Student: The target is the CSON011663 protein from Culicoides, and the binder is a 72-residue minibinder.
Target sequence: MSQFKQVVTRNLKSYSKSLAEIDQQNSLDLMLQLLEYHTINGYCSEEKIDKAITLAPDSQEYFHEAFTGLMILSQLYLRSPKGFVKPQELLDAVTDLKIRPEFINEITQKLIELKETSNAEIERPLRLTSPQSITWRINISRQITDEKNFMRRTIVLQITTKNGKIETVVIPIAMFHKLRFQVASALKSIQNLEGRASMKI
Starting binder sequence: MSTIVRLIIIYYKEFGSIDETFDVLEAIFKDIVDELKERGIMPKEELDKFWKDLKKDLKKLKEAMKKLEKRS
All structures and binding outcomes here are computer predictions, and none has been measured. The first variant carries R39E and D53E. What did the old residues touch, and what happens?

Tutor: In the starting design, our baseline, the binder's Arg39 on helix 2 lies against the target's Ile140, a strand residue. The binder's Asp53 on helix 3 forms a salt bridge with the target's Arg180. With both substitutions, predicted binding is unchanged, so the baseline stays as it is. Glu39 still touches Ile140 and adds a salt bridge to the target's Arg142, while Glu53 keeps the bridge to Arg180. Swapping one acid for another at 53 preserves the charge pairing, which may be why little changes there.

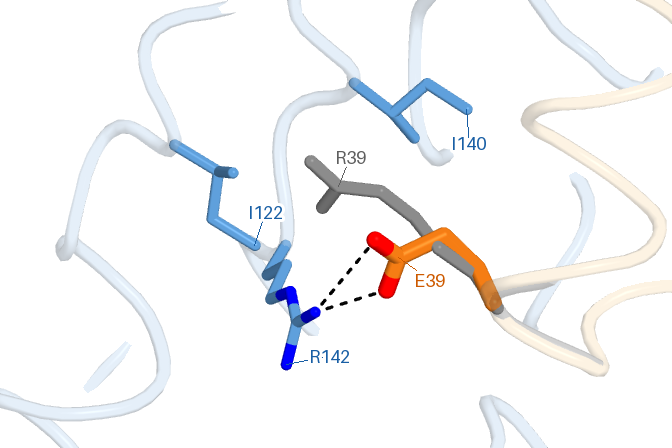
R39E, with the old side chain in gray, the new one in orange and the target's Ile122, Ile140 and Arg142 in blue; the old binder is laid onto the new pose. Here and below, any dashes link polar atoms that lie close in one sampled model; the text goes by what most predictions agree on, which may be fewer bonds.

Student: Next is I41L, in the loop after helix 2. Does a differently shaped greasy side chain matter there?

Tutor: Ile41 rests on the target's Ile140 and Ile173. Predicted affinity is about the same with leucine, and the baseline is kept. Leu41 leaves those two isoleucines and lies against the target's Arg153 instead, while the binder's Leu36 picks up Ile173. The two side chains are equally greasy and similar in size, so a small effect is plausible.

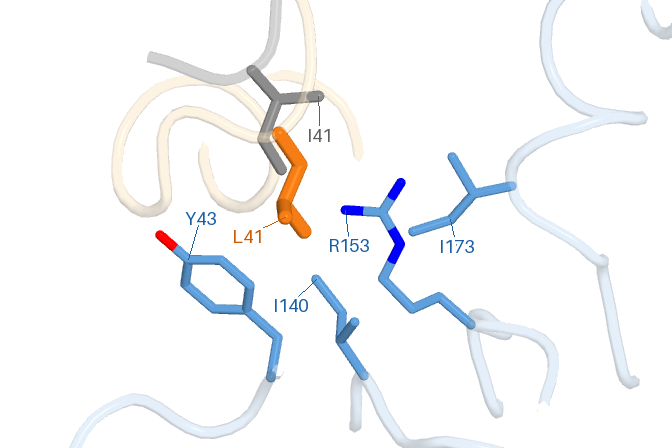
I41L, shown with the target's Tyr43, Ile140, Arg153 and Ile173.

Student: Now three substitutions on helix 3 together: D57A, L68V and R71L. What are they replacing?

Tutor: Asp57 pairs with the target's Arg180 and also touches Val183. Leu68 sits against the target's Ile190, Leu193 and Glu194, and the side chain of Arg71 hydrogen-bonds to the backbone of Glu194. The variant is predicted to bind more weakly, and it is set aside. Ala57 still reaches Val183 but has no charge to offer Arg180, Val68 makes only slight contact, and Leu71 has no steady partner on the target. Lost polar and charged contacts probably contribute, though the three changes can't be separated.

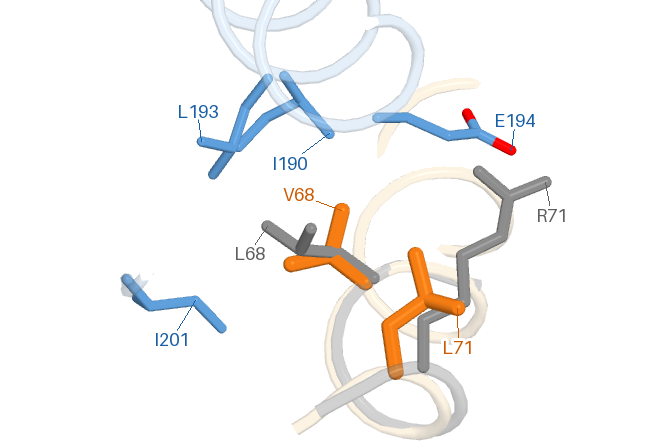
L68V and R71L near the target's Ile190, Leu193, Glu194 and Ile201, with the old binder laid onto the new pose.

Student: The next variant combines F29M, R39Q and F50V. Two of those remove aromatic rings. What were they doing?

Tutor: Phe29 on helix 2 leans on the target's Leu179. Phe50 on helix 3 covers more ground: Phe176, His177, Leu179 and Arg180, all on the target. Arg39 touches Ile140. Together, the substitutions are predicted to diminish binding, so the starting design remains the baseline. Met29 grazes Leu179, Gln39 keeps Ile140, and Val50 retains only Phe176. The smaller side chain at 50 likely covers less of the target's surface, but the variant doesn't isolate that effect.

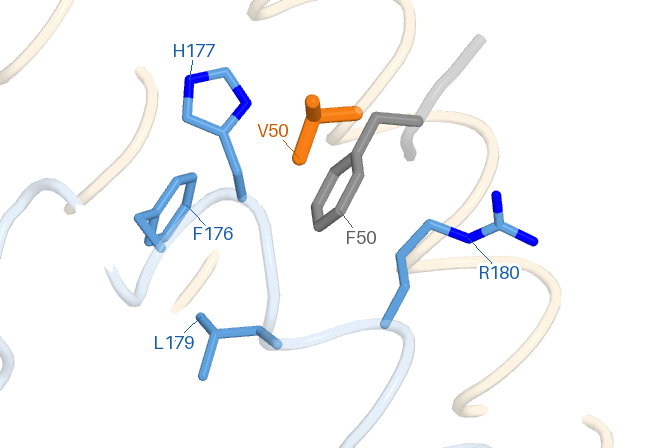
F50V beside the target's Phe176, His177, Leu179 and Arg180.

Student: What about L47F with L58T, both on helix 3?

Tutor: Leu47 makes only light contact with the target's Phe176, whereas Leu58 sits squarely on Val183. Predicted binding is reduced, and the variant is dropped. The model isn't sure where either new side chain goes, so the contacts can't explain the result. One possibility is that threonine, being more polar than leucine, suits greasy Val183 less well.

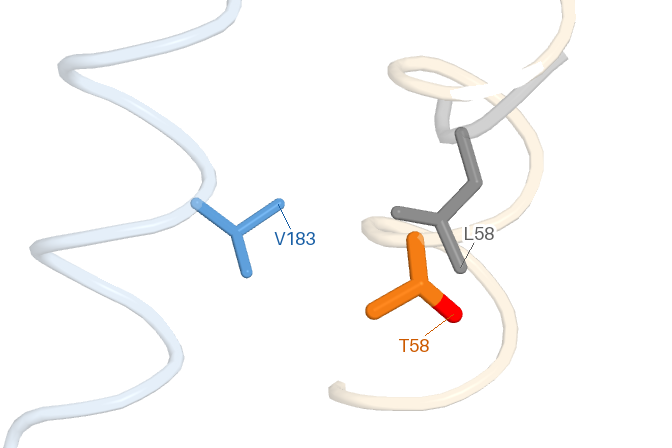
L58T, facing the target's Val183.

Student: Here three neighbors change at once: R39E, I41E and M42E. That puts a lot of negative charge in one place. What was there before?

Tutor: Arg39 is on Ile140, Ile41 on Ile140 and Ile173, and Met42 on Phe176, all target residues. This variant is predicted to bind more tightly, and it becomes the new baseline. Glu39 now bridges to the target's Arg142 and Arg153, Glu41 to Arg142, and Glu42 to Arg153, with an added hydrogen bond from Glu42 to His177. The likely reason is opposite charge: acids facing a pair of arginines. How much each glutamate contributes isn't shown here.

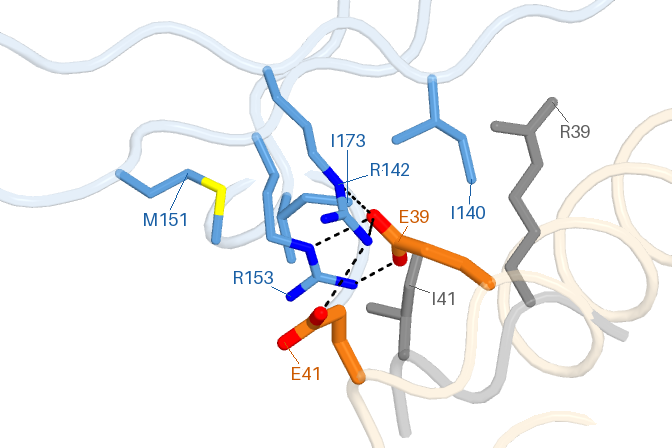
R39E and I41E among the target's Ile140, Arg142, Met151, Arg153 and Ile173.

Student: Then E39K tests one of those positions alone, reversing its charge.

Tutor: It does, and Glu39 is the residue bridging to the target's Arg142 and Arg153. Predicted affinity is lower with lysine, so Glu39 stays. Lys39 keeps only a faint touch on Ile140, and the binder's Glu42 also loses its salt bridge with Arg153. A positive side chain beside two arginines would be expected to repel them, or at least fail to pair.

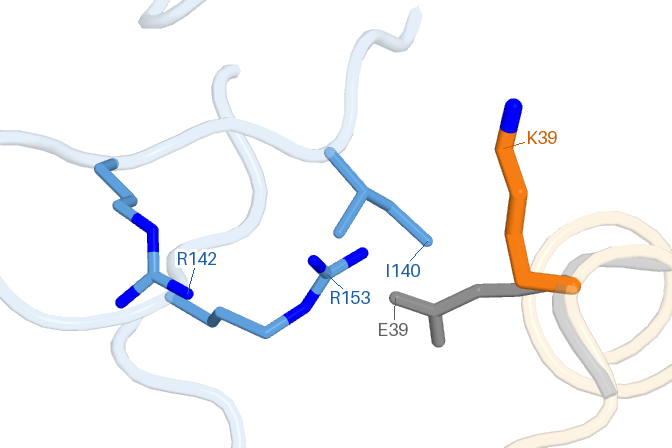
E39K near the target's Ile140, Arg142 and Arg153.

Student: Next come A27K on helix 2 and E41I in the loop. What do Ala27 and Glu41 contribute?

Tutor: Ala27 sits on the target's Trp136. Glu41 bridges to Arg142 and lies along Arg153. The pair is predicted to bind more weakly and isn't carried forward. Lys27 still touches Trp136, while Ile41 lies on Arg153 and Ile173 without any charge pairing. The binder's Glu42 loses its bridge to Arg153 as well. Fewer opposite-charge contacts could account for the drop, but the part played by lysine at 27 is unknown.

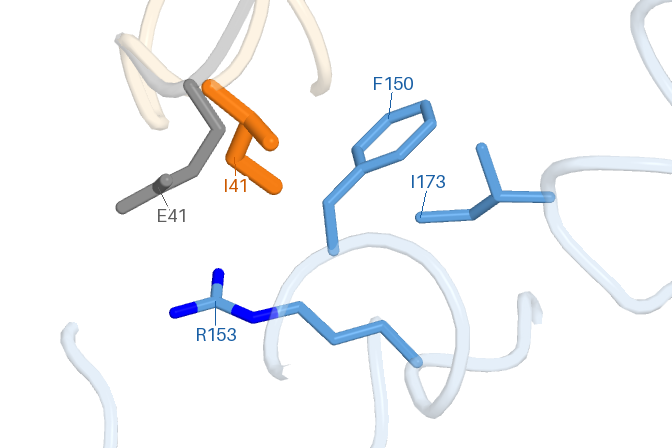
E41I with the target's Phe150, Arg153 and Ile173, the old binder laid onto the new pose.

Student: F29L and L68R are tried together. One trims a ring, and the other puts a charge where there was a greasy side chain.

Tutor: In the current baseline, Phe29 rests on the target's Leu179, and Leu68 only grazes Ile190 and Glu194. Predicted binding is improved, and both substitutions are carried forward. Leu29 makes light contact with Phe176 and Leu179, and Arg68 lies against Leu193. Neither shift is an obvious gain, so the contacts don't really explain the improvement, nor do they show which substitution drives it.

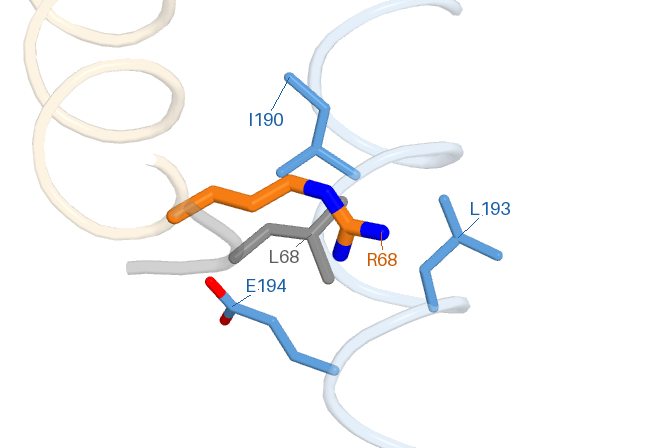
L68R by the target's Ile190, Leu193 and Glu194.

Student: Y11L is a single change on helix 1. What does the tyrosine hold?

Tutor: Tyr11 lies against the target's Ile134 and Ile159. Replacing it is predicted to boost binding, so Leu11 joins the baseline. Yet Leu11 itself only brushes Ile134, although the binder's Val24 now reaches that residue too. The contact list alone wouldn't have foretold this gain, and its cause remains open.

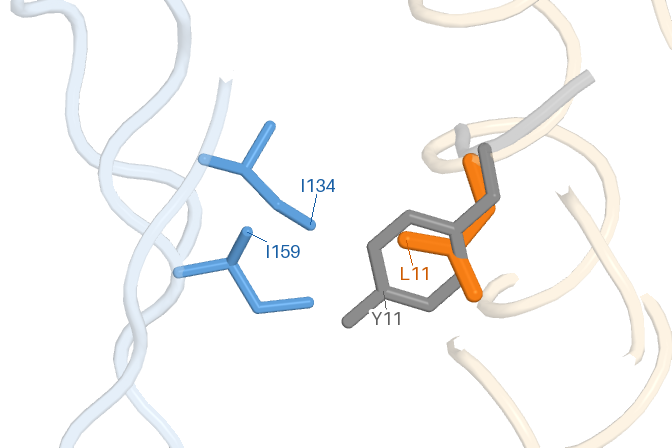
Y11L next to the target's Ile134 and Ile159.

Student: Now E42S, L58I and L61I. Two of these only change the shape of a greasy side chain.

Tutor: Glu42 has its salt bridge to the target's Arg153 and its hydrogen bond to His177. Leu58 is on Val183, and Leu61 spans Val183, Ala186 and Leu187. Predicted binding is reduced by a wide margin, and the baseline stands. Ser42 just brushes His177, Ile58 has no steady target contact, and Ile61 touches its neighbors lightly. Losing the charge at 42 while loosening the greasy contacts on helix 3 is a reasonable explanation, but the shares can't be divided.

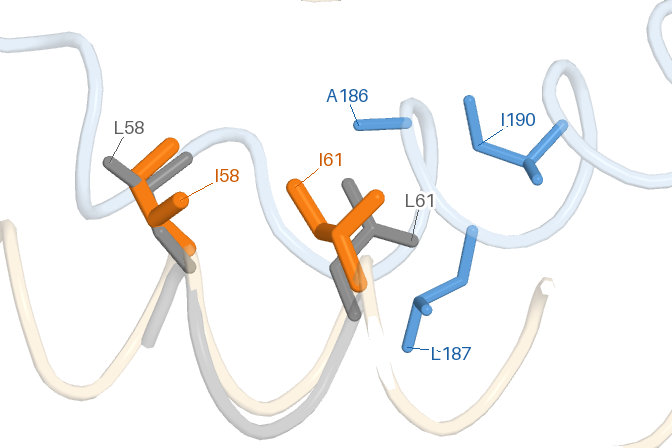
L61I and L58I along the target's Ala186, Leu187 and Ile190, with the old binder laid onto the new pose.

Student: E42I changes that loop position by itself. Could a greasy side chain do the job of Glu42?

Tutor: The job in question is pairing with Arg153 and hydrogen-bonding to His177. With isoleucine, the variant is predicted to bind more weakly, so Glu42 is retained. Ile42 makes slight contact with the target's Ile173 and His177, and nothing replaces the salt bridge. Since this is the only substitution, the drop belongs to position 42, most likely through the missing negative charge.

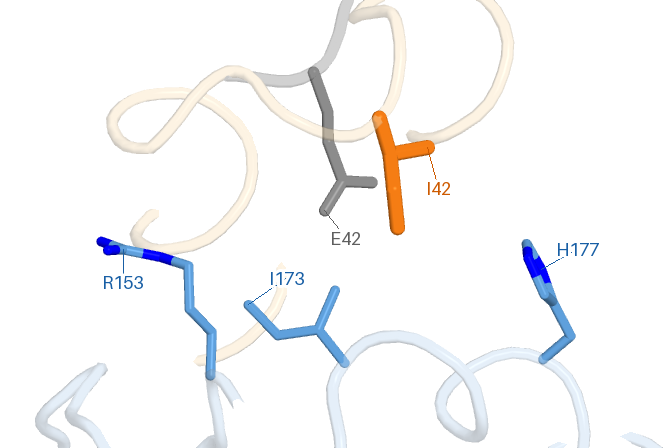
E42I around the target's Arg153, Ile173 and His177.

Student: At the front end of the binder, S2Y and I4D are paired. What is at stake?

Tutor: Ser2 touches the target's Gln182. Ile4 lies on Gln182 and Val183, and its backbone hydrogen-bonds to Gln182. Predicted affinity is lower for the pair, which is not kept. Tyr2 finds no steady place on the target, and Asp4 moves onto greasy Leu179. The backbone hydrogen bond from the binder's Thr3 to Gln182 disappears too. A charged side chain is probably a poor match for Leu179, though Tyr2 may share the blame.

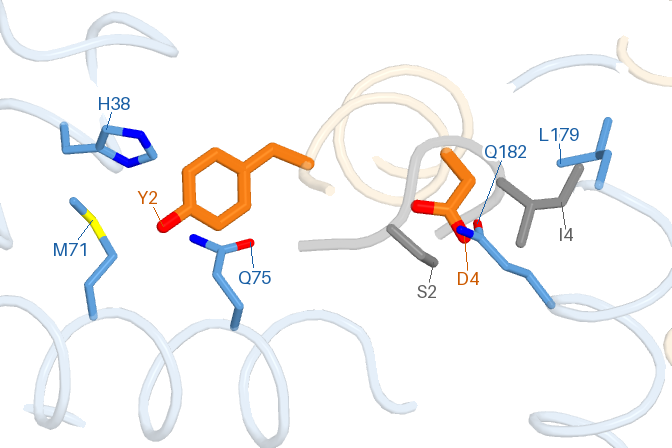
I4D and S2Y near the target's His38, Met71, Gln75, Leu179 and Gln182, the old binder laid onto the new pose.

Student: E14G, L36V and E41R cover three separate regions. What does each one give up?

Tutor: Glu14 on helix 1 touches the target's Ile134 and Thr161, and its side chain hydrogen-bonds to the backbone of Lys162. Leu36 on helix 2 covers Ile140, Ile173 and Phe176. Glu41 lies on Arg153. Predicted binding is essentially unchanged, and the baseline is left alone. Gly14 loses the hydrogen bond, Val36 keeps Ile173 and Phe176, and Arg41 sits on Met151 and Arg153, close to like charge. Those look like losses, so the contacts don't explain the level result; gains and losses may be offsetting one another.

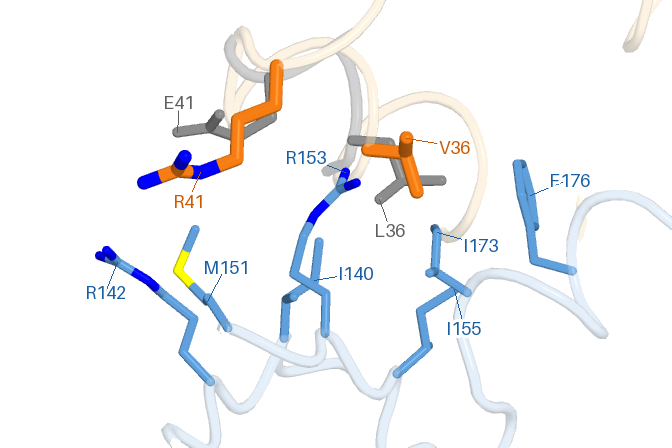
L36V and E41R with the target's Ile140, Arg142, Met151, Arg153, Ile155, Ile173 and Phe176.

Student: D53E appears again, this time alone on the improved baseline.

Tutor: Asp53 still pairs with the target's Arg180. There is no real change in predicted affinity, so Asp53 stays. Glu53 makes the same salt bridge and the same contact, consistent with either acid serving at this position.

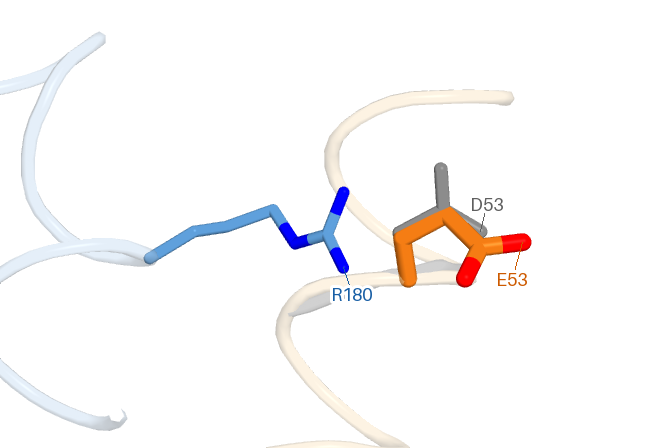
D53E facing the target's Arg180, with the old binder laid onto the new pose.

Student: So which design is the overall best?

Tutor: It is the baseline that took in Y11L, carrying Y11L, F29L, R39E, I41E, M42E and L68R relative to the start. It is predicted to bind far more tightly than the starting design.
Final binder sequence: MSTIVRLIIILYKEFGSIDETFDVLEAILKDIVDELKEEGEEPKEELDKFWKDLKKDLKKLKEAMKKREKRS

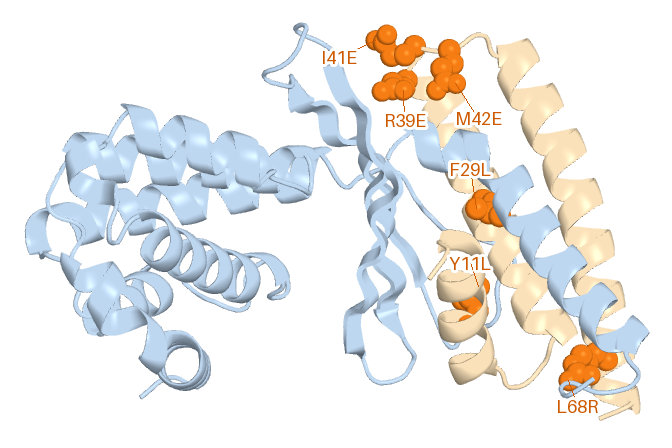
The whole final complex, with the target in pale blue, the binder in pale orange and the side chains that differ from the start as orange spheres.

Student: What does this target want from a binder?

Tutor: The predictions favor negative charge opposite its arginines. Glutamate at 39 and 42 faces Arg142 and Arg153, and the single changes E39K and E42I both weaken predicted binding. An acid at 53, aspartate or glutamate, pairs with Arg180. Asp57 does so as well, though its loss was tested only alongside other changes. Position 41 is less clear: glutamate arrived in a winning trio, but arginine was tolerated in a mixed variant.

The target's greasy helix surface, including Phe176, Leu179, Val183, Ala186 and Leu187, seems to want greasy partners: Ile4, Phe50, Leu58 and Leu61. Changes at each of these came with weaker predicted binding, always in combination, so that advice is tentative. Position 36 appears to accept leucine or valine. Leucine at 11 is favored over tyrosine on its own evidence, while Leu29 and Arg68 are supported only as a pair.

What to avoid, on these predictions, is lysine at 39, an uncharged side chain at 42 and, more cautiously, polar or charged replacements at 4 and 58. More contact isn't a guarantee either: Y11L improves the prediction while touching less.